A tryptophan in one of the target's helices is the most distinctive residue of this site, which also offers two helical methionines and a scattering of acidic side chains and lysines. The target is the GTP-dependent dephospho-CoA kinase of Methanobrevibacter smithii, and the binder is an 86-residue helical minibinder. All structures and outcomes here were computed, and none was measured in an assay.

Target sequence: MLRLDAELNKDTISKLKKPLGKLYPHFEDAIEEIKSSEFLISVGDATFNNLTKYELYPDIGIIDNLIQRKNHNHEVIKAENILKAKNPAGTITDDLWETIGQAMKLSGDGNCHVIEVDGEEDLAVLPCILMASDETTILYGQPNEGLVLLKVCDAKDYAQNLIDTFIKE

Starting binder: HPDSPRERRRERRRERLRRYNNAAYDIFMIYLQFKRAVRGSDDPEELRELAEARRAMKARLRAAHPKLKHLAEALFREVQELLDRK

Structure prediction before any mutation:
Amino acid sequence: MLRLDAELNKDTISKLKKPLGKLYPHFEDAIEEIKSSEFLISVGDATFNNLTKYELYPDIGIIDNLIQRKNHNHEVIKAENILKAKNPAGTITDDLWETIGQAMKLSGDGNCHVIEVDGEEDLAVLPCILMASDETTILYGQPNEGLVLLKVCDAKDYAQNLIDTFIKE
Amino acid sequence: HPDSPRERRRERRRERLRRYNNAAYDIFMIYLQFKRAVRGSDDPEELRELAEARRAMKARLRAAHPKLKHLAEALFREVQELLDRK
């Protein structure tokens, strides 16, 4: 398990407040680049909802618990394509790593697979960058700033450097 | 159409992605086995054997999965740090 400490990891926490990729203040401006992705991962409820609003579905969506109400109304995600992971705030648990790996194994079949996180899902971007293929596009929301779009090939070294600073338990 | 050259290229790309994703998962599961073994042992001889097995397995995974060398290095560095704390 990896953990951020508010005092020991001040620099890492500060770096994580900056976008890891290209910032799109308006979601609409990213749509053409999103459509061109070979494999798409979205992190965060707002990002997932914006995608589905435009009838776009990631190969993997990582969210924290609102998907069932919207799936019922939109008929988007089958129950068998929902995985669950526990990830307390400020952590990257082995359960989260394993569940991301499982979702990757199941994906590529034309279906959208969803990881429902009990806790917080925002740090999942880091294990996604380290595990996913170079051709993968990852989307997440930057609070009050917009959508971040990154390619794994561009972010892998930086993500590795950030993960190396976490407290290893 | 499934017989077109374009669809055959798409299917080959999907197959490569599946193999990649399976390998990434396998590397992670092997890492978990090592982590559990280190945490579960206080025997100095068993820990020495685990340290040698870690080095050998990291080398095997890097050779078998060249596109995932970075993941193998990162995860097995964590195993080494756990060993160092013993």
């Amino acid at each position: 398990m990896l953990r951020l400490d508010a005092e020991l990891n001040k620099d890492t926490i500060s770096k994580l407040k900056k976008p890891l990729g290209k910032l799109y203040p308006h979601f609409e401006d990213a749509i053409e680049e999103i459509k061109s992705s070979e494999f798409l991962i979205s992190v965060g409820d707002a990002t997932f909802n914006n995608l589905t609003k435009y009838e776009l579905y990631p190969d993997i969506g990582i969210i924290d618990n609102l998907i069932q109400r919207k799936n019922h109304n939109h008929e988007v995600i089958k129950a068998e394509n929902i995985l669950k992971a526990k990830n307390p705030a400020g952590t990257i648990t082995d359960d989260l790593w394993e569940t991301i790996g499982q979702a990757m194994k199941l994906s590529g079949d034309g279906n959208c697979h969803v990881i429902e996180v009990d806790g917080e899902e925002d740090l999942a971007v880091l294990p996604c960058i380290l595990m996913a293929s170079d051709e993968t596009t990852i989307l997440y929301g930057q609070p009050n700033e917009g959508l971040v779009l990154l390619k794994v090939c561009d972010a892998k070294d930086y993500a590795q450097n950030l993960i190396d600073t976490f407290i290893k338990e | 159409h499934p017989d077109s050259p374009r669809e055959r290229r798409r299917e080959r790309r999907r197959e490569r992605l599946r193999r990649y994703n399976n390998a990434a998962y396998d590397i992670f599961m092997i890492y978990l086995q090592f982590k559990r073994a280190v945490r579960g042992s206080d025997d100095p001889e068993e820990l020495r054997e685990l340290a040698e097995a870690r080095r050998a397995m990291k080398a095997r995974l890097r050779a078998a999965h060249p596109k995932l060398k970075h993941l193998a290095e990162a995860l097995f560095r964590e195993v080494q740090e756990l060993l160092d704390r013993k």

The binder's first helix lay along the target helix bearing Trp97, from Asp94 to Lys105, while its third helix reached target Leu130, Met131, Asp164 and Lys168. Each step was made from, and compared with, the best design so far, called the reference.

The first step combined N21V in helix 1 with L71W in helix 3, and carrying both, the binder was predicted to attach far less firmly. Binder Asn21 had hydrogen-bonded to the backbone of target Met104, and binder Leu71 had rested against target Leu130 and Met131. The variant had no reliable placement, and neither substitution could be blamed alone.

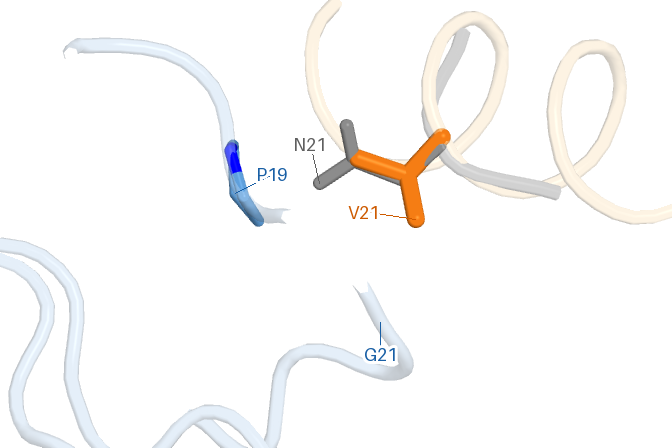
N21V, with the old binder laid onto the new pose, shows the old side chain in gray, the new in orange, and target Pro19 and Gly21 in blue. The close-ups each come from a single predicted structure, whose polar contacts are dashed; only those that persist from model to model count as bonds in the text.

With N21M and R85Y made together, modelled binding was severely compromised. Binder Arg85, in helix 3, had only grazed target Lys168, whereas a methionine at 21 cannot donate the asparagine's hydrogen bond. That made position 21 the likelier culprit, though the complex was too uncertain to tell.

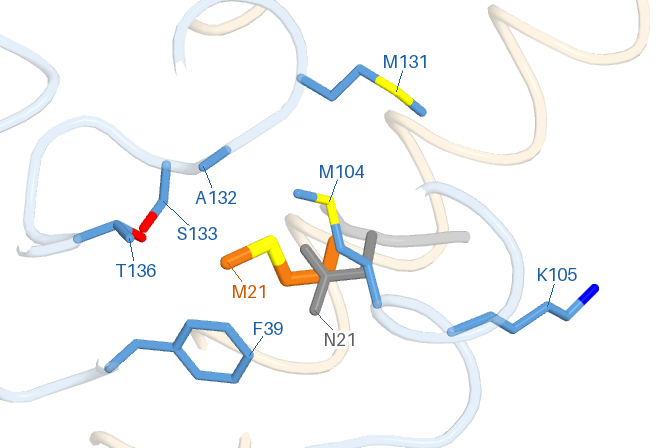
N21M is shown with target Phe39, Met104, Lys105 and Met131 to Ser133.

Predicted affinity following N21I alone turned out far lower, and the binder found no dependable position. Isoleucine is close to asparagine in size, but it is branched near the main chain and offers nothing polar to the backbone of target Met104. The lost hydrogen bond was a plausible cause.

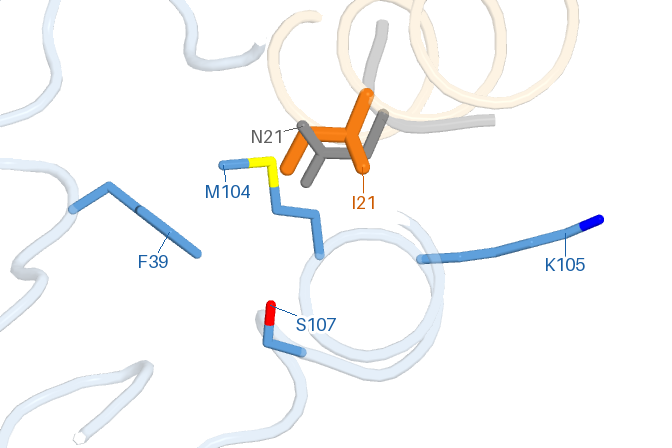
N21I is shown with target Phe39, Met104, Lys105 and Ser107.

K35N appeared probably detrimental to computed binding. Binder Lys35, late in helix 1, had formed a salt bridge with target Asp94, which the shorter, neutral asparagine scarcely reached. Binder Tyr31 gained a hydrogen bond to that aspartate, while target Lys168 gained a salt bridge with binder Glu78 but also a like-charged neighbour in binder Arg77. The starting design remained the reference.

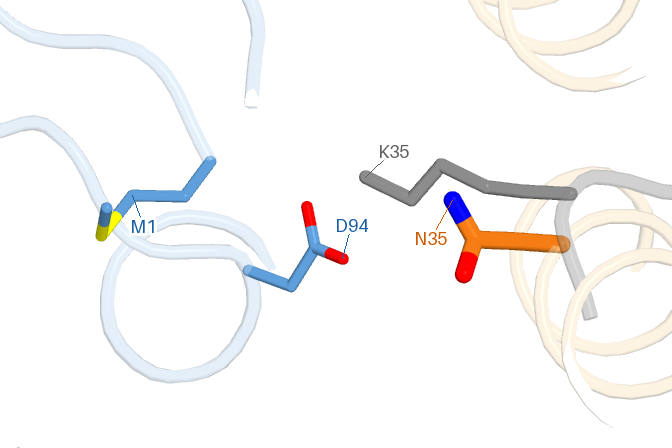
K35N is shown with target Met1 and Asp94.

Once Y20M was in the sequence, expected affinity was higher. Binder Tyr20, in helix 1, had lain against target Met131 to Ser133 and hydrogen-bonded to the backbone there, yet the methionine held no lasting contact. Elsewhere, binder Ala24 met target Met131, binder Tyr31 bonded to target Asp94, and binder Lys67 paired with target Asp134, while binder Met29 left target Glu98. Removing the bulky ring may have let the helix settle better. Y20M was carried forward in the new reference.

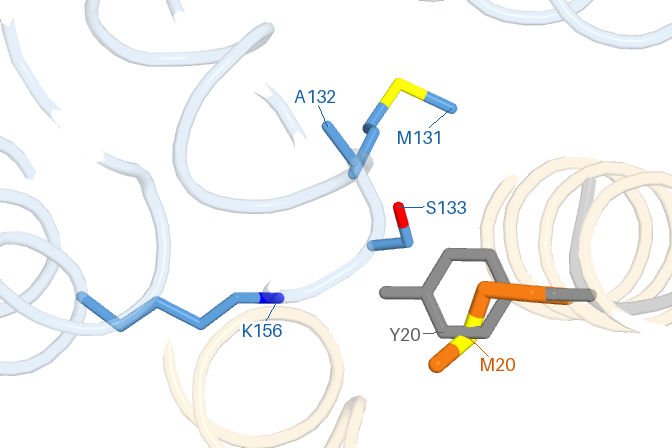
Y20M is shown with target Met131, Ala132, Ser133 and Lys156.

Carrying N21M, now without a change at position 85, the binder was predicted to hold far less firmly. No credible complex emerged, so this substitution was damaging by itself. Even a flexible hydrophobic chain apparently could not replace the amide's bond to the target Met104 backbone.

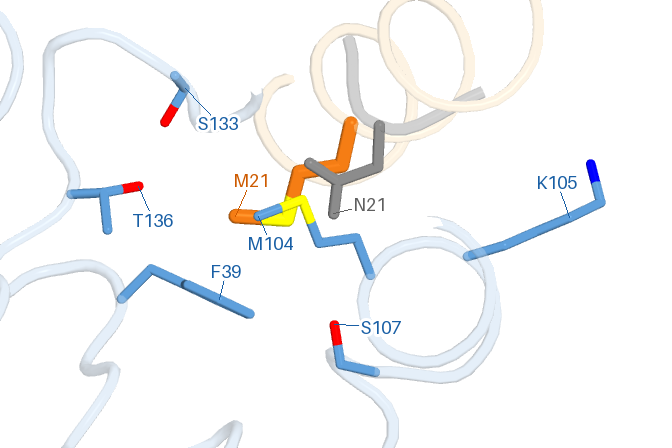
N21M is shown with target Phe39, Met104, Lys105 and Ser133.

When K35N was made in this reference, modelled binding was badly compromised. The salt bridge to target Asp94 was again given up, and this time the binder had no trustworthy placement. Binder Tyr31 already bonded to Asp94 here, so perhaps there was less compensation to gain.

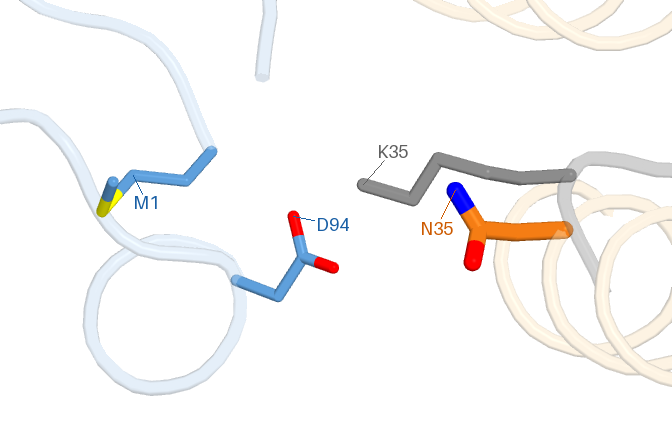
K35N is shown beside target Asp94 and Met1.

Computed affinity following N21V alone turned out far lower, with no settled binding mode. Valine, like isoleucine, has no side-chain donor for target Met104 and is a poor helix former. This substitution could have accounted for the first step's result, leaving the effect of L71W unknown.

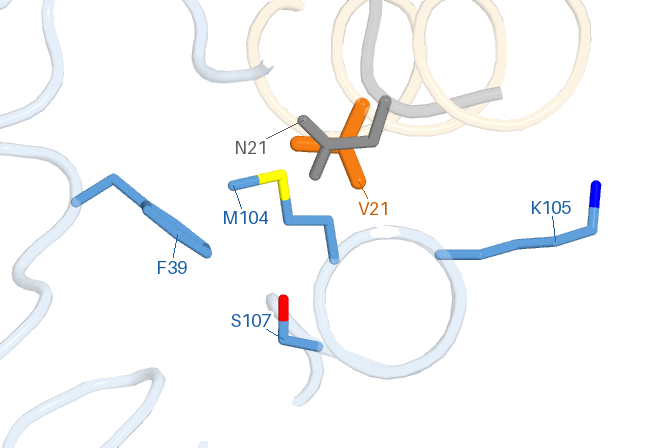
N21V is shown with target Phe39, Met104, Lys105 and Ser107.

H70S with E78R, both in helix 3, appeared highly detrimental to predicted binding. Binder His70 had touched target Lys156, Asp157 and Gln160, hydrogen-bonding to the aspartate. Binder Glu78 had bonded to the backbone of target Met1 and leaned on target Lys168. An arginine near that lysine and the target's amino terminus could be repelled, but the pose was unreliable and the two effects could not be separated.

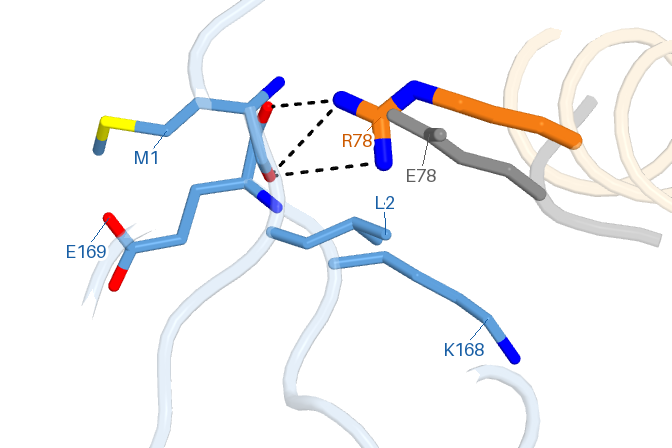
E78R is shown with target Met1, Leu2, Lys168 and Glu169.

Once A24Y was in the sequence, expected affinity was far lower. Binder Ala24, midway along the contact face of helix 1, had set its methyl group against target Met131. The variant could not be placed convincingly, most likely because so close an approach left no room for a ring.

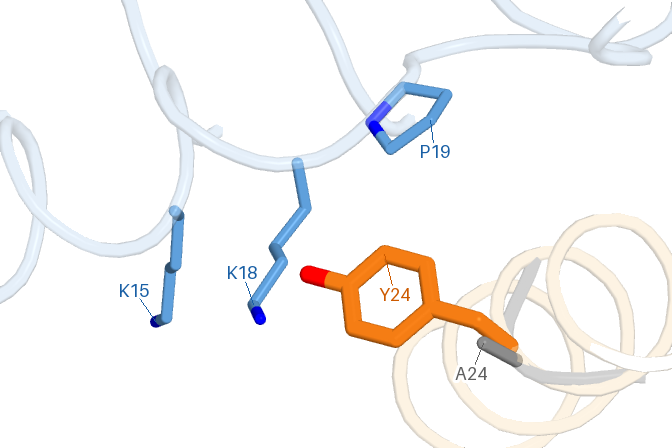
A24Y is shown with the old binder laid onto the new pose, near target Lys15, Lys18 and Pro19.

Carrying H70P, the binder was predicted to attach about as firmly as before. Proline kept the packing against target Lys156 and Gln160 but lost the hydrogen bond to Asp157. Binder Leu17 also left target Phe39, and binder Lys67 lost its backbone bond to Lys156, while binder Met29 regained target Glu98. Proline is often tolerated near the start of a helix, as here, and the histidine's bond seemed dispensable. The reference was unchanged.

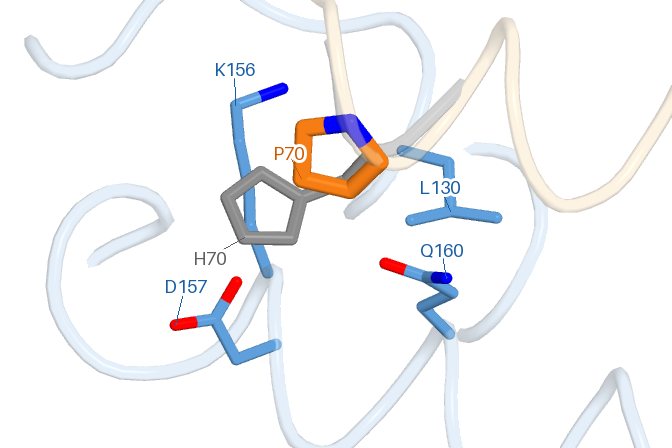
H70P is shown with target Leu130, Lys156, Asp157 and Gln160.

With Y25D made, modelled binding was severely compromised, and no clear pose remained. The ring of binder Tyr25, in helix 1, had covered target Gly101, Gln102 and Lys105. A glycine leaves a shallow hollow on a helix that suits a flat ring. Aspartate presumably left it uncovered and brought negative charge near target Glu98.

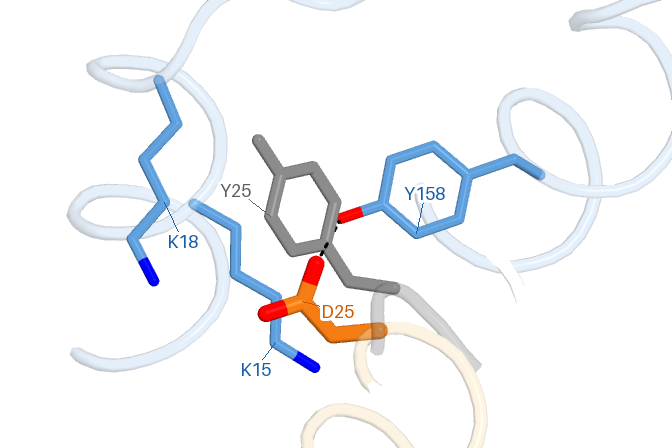
Y25D is shown with the old binder laid onto the new pose, near target Lys15, Lys18 and Tyr158.

Predicted affinity following N21W and Y25W together turned out lower, although the binder stayed in place. Binder Trp21 kept the hydrogen bond to the target Met104 backbone and spread onto Phe39, Lys105, Ala132 and Ser133, consistent with a need for a donor, here the indole NH. Binder Trp25 covered the tyrosine's patch plus target Glu98. Despite some gains elsewhere, binder Leu17, Ala24 and Lys67 lost their hold on target Phe39, Met131 and Asp134, respectively. The added bulk may have shifted the helix, but neither ring was tested alone.

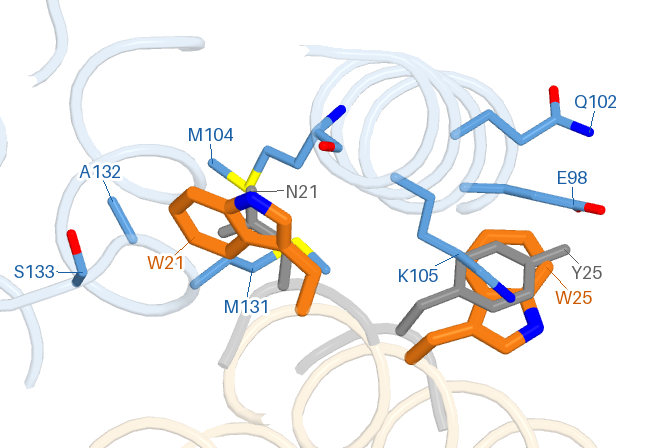
N21W and Y25W are shown with target Glu98, Gln102, Met104, Lys105 and Met131 to Ser133.

Y25F appeared strongly detrimental to computed binding, leaving no reliable complex. Only a hydroxyl was removed, and in the reference binder Tyr25 had simply packed against the target without a hydrogen bond. The contacts did not explain so large a loss.

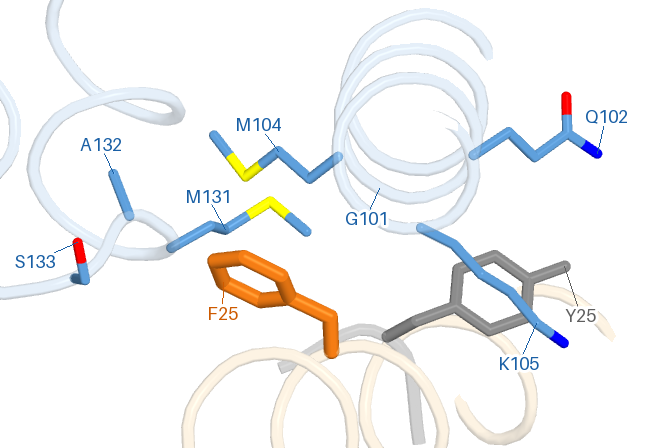
Y25F is shown with target Gly101, Gln102, Met104 and Lys105.

Once E49R was in the sequence, expected affinity was higher. Binder position 49 lies in helix 2, and neither side chain kept contact with the target. The only gain was the return of binder Met29 to target Glu98. A more positive binder might suit the site's acidic residues at a distance, but that is conjecture. E49R joined Y20M in the reference.

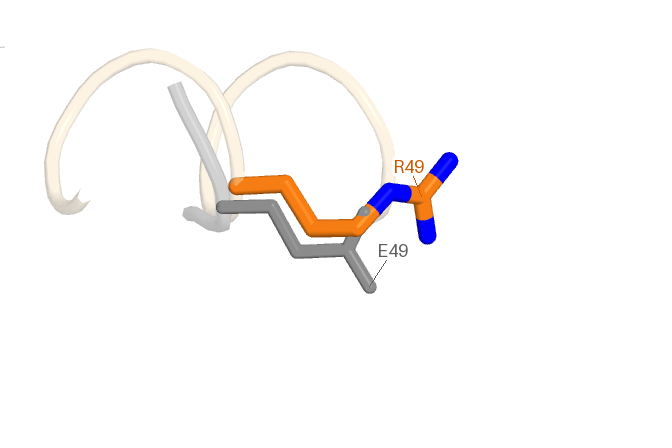
E49R is shown with no target residue close enough to be drawn.

Carrying K35Y, the binder was predicted to attach far less firmly and lost its defined position. Tyrosine has length and can hydrogen-bond, but like asparagine it has no positive charge for target Asp94. Both replacements pointed to the salt bridge as what mattered.

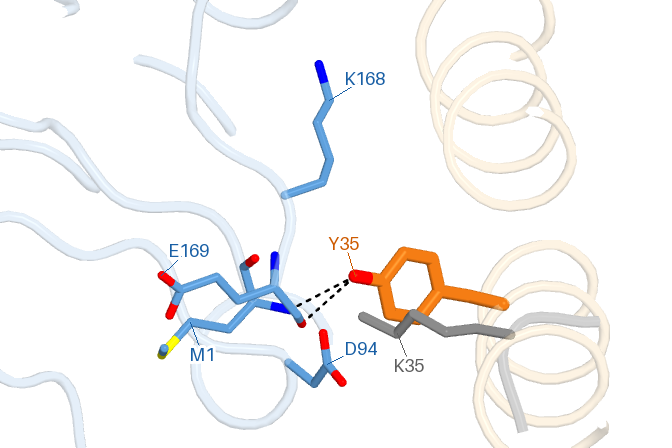
K35Y is shown with target Met1, Asp94, Lys168 and Glu169.

When L71M and R77Y were made in helix 3, modelled binding was compromised. Binder Met71 touched target Trp97, Leu130 and Met131, as the leucine had. Binder Tyr77 lay against target Asp164 and Lys168, removing the arginine's repulsion with the lysine but also any charge attraction to the aspartate. Packing grew elsewhere, though binder Met29 left target Glu98, so the contacts gave no clear reason for the decline. Neither substitution was kept.

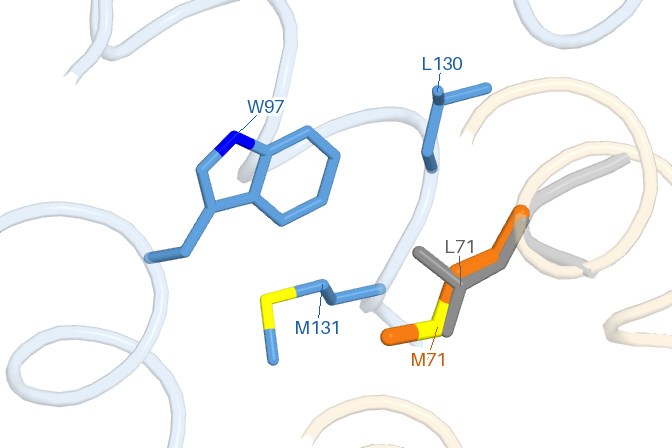
L71M is shown with target Trp97, Leu130 and Met131.

Predicted affinity following D3L and M20H turned out slightly higher. Binder position 3, in the amino-terminal loop, had no persistent target contact before or after. Binder Met20 had by now come to touch target Ser133, whereas histidine packed against Ala132 and Ser133 and hydrogen-bonded to the backbone from Met131 to Ser133. Binder Tyr25 also gained a hydrogen bond to target Glu98, and binder Leu68 reached Met131. Histidine may supply tyrosine's polar contacts with less bulk, though its effect was not isolated. Both substitutions were kept.

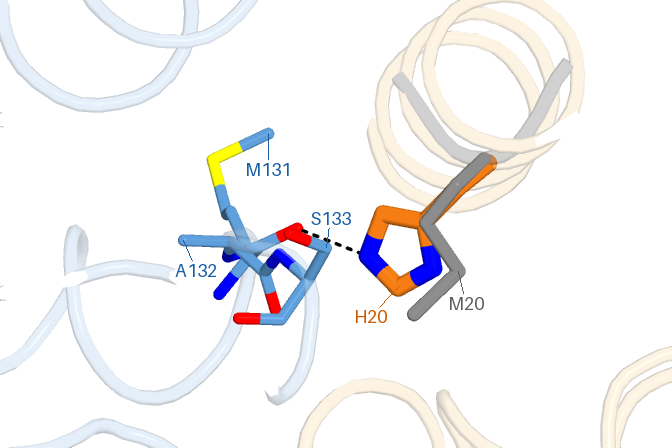
M20H is shown with target Met131, Ala132 and Ser133.

The best design overall thus differed from the start by D3L, Y20H and E49R. It was predicted to bind far better, with a confidently modelled interface.

Final binder: HPLSPRERRRERRRERLRRHNNAAYDIFMIYLQFKRAVRGSDDPEELRRLAEARRAMKARLRAAHPKLKHLAEALFREVQELLDRK

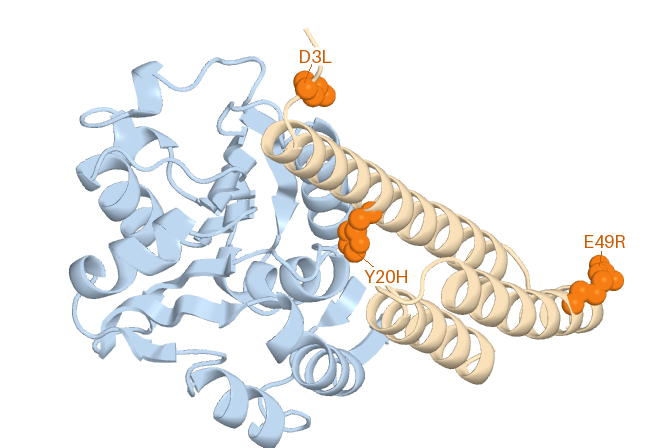
The whole final complex is shown with the target in pale blue, the binder in pale orange, and the side chains that differ from the start as orange spheres.

For this target, the predictions favored an interface carried by binder helix 1: a compact hydrogen-bond donor, asparagine, at 21 for the target Met104 backbone, a small residue at 24 against target Met131, tyrosine at 25 over target Gly101, and lysine at 35 for target Asp94. At binder position 20 they preferred something less bulky than tyrosine, with histidine doing best alongside D3L, and at 49 they preferred arginine to glutamate. In helix 3 they favored keeping binder Leu71 on the hydrophobic patch at target Trp97, binder Arg77 by target Asp164 and binder Glu78 by target Lys168, although these were changed only in pairs, while position 70 tolerated proline. They argued against side chains without a donor at 21, a large ring at 24, aspartate or even phenylalanine at 25, and loss of the positive charge at 35.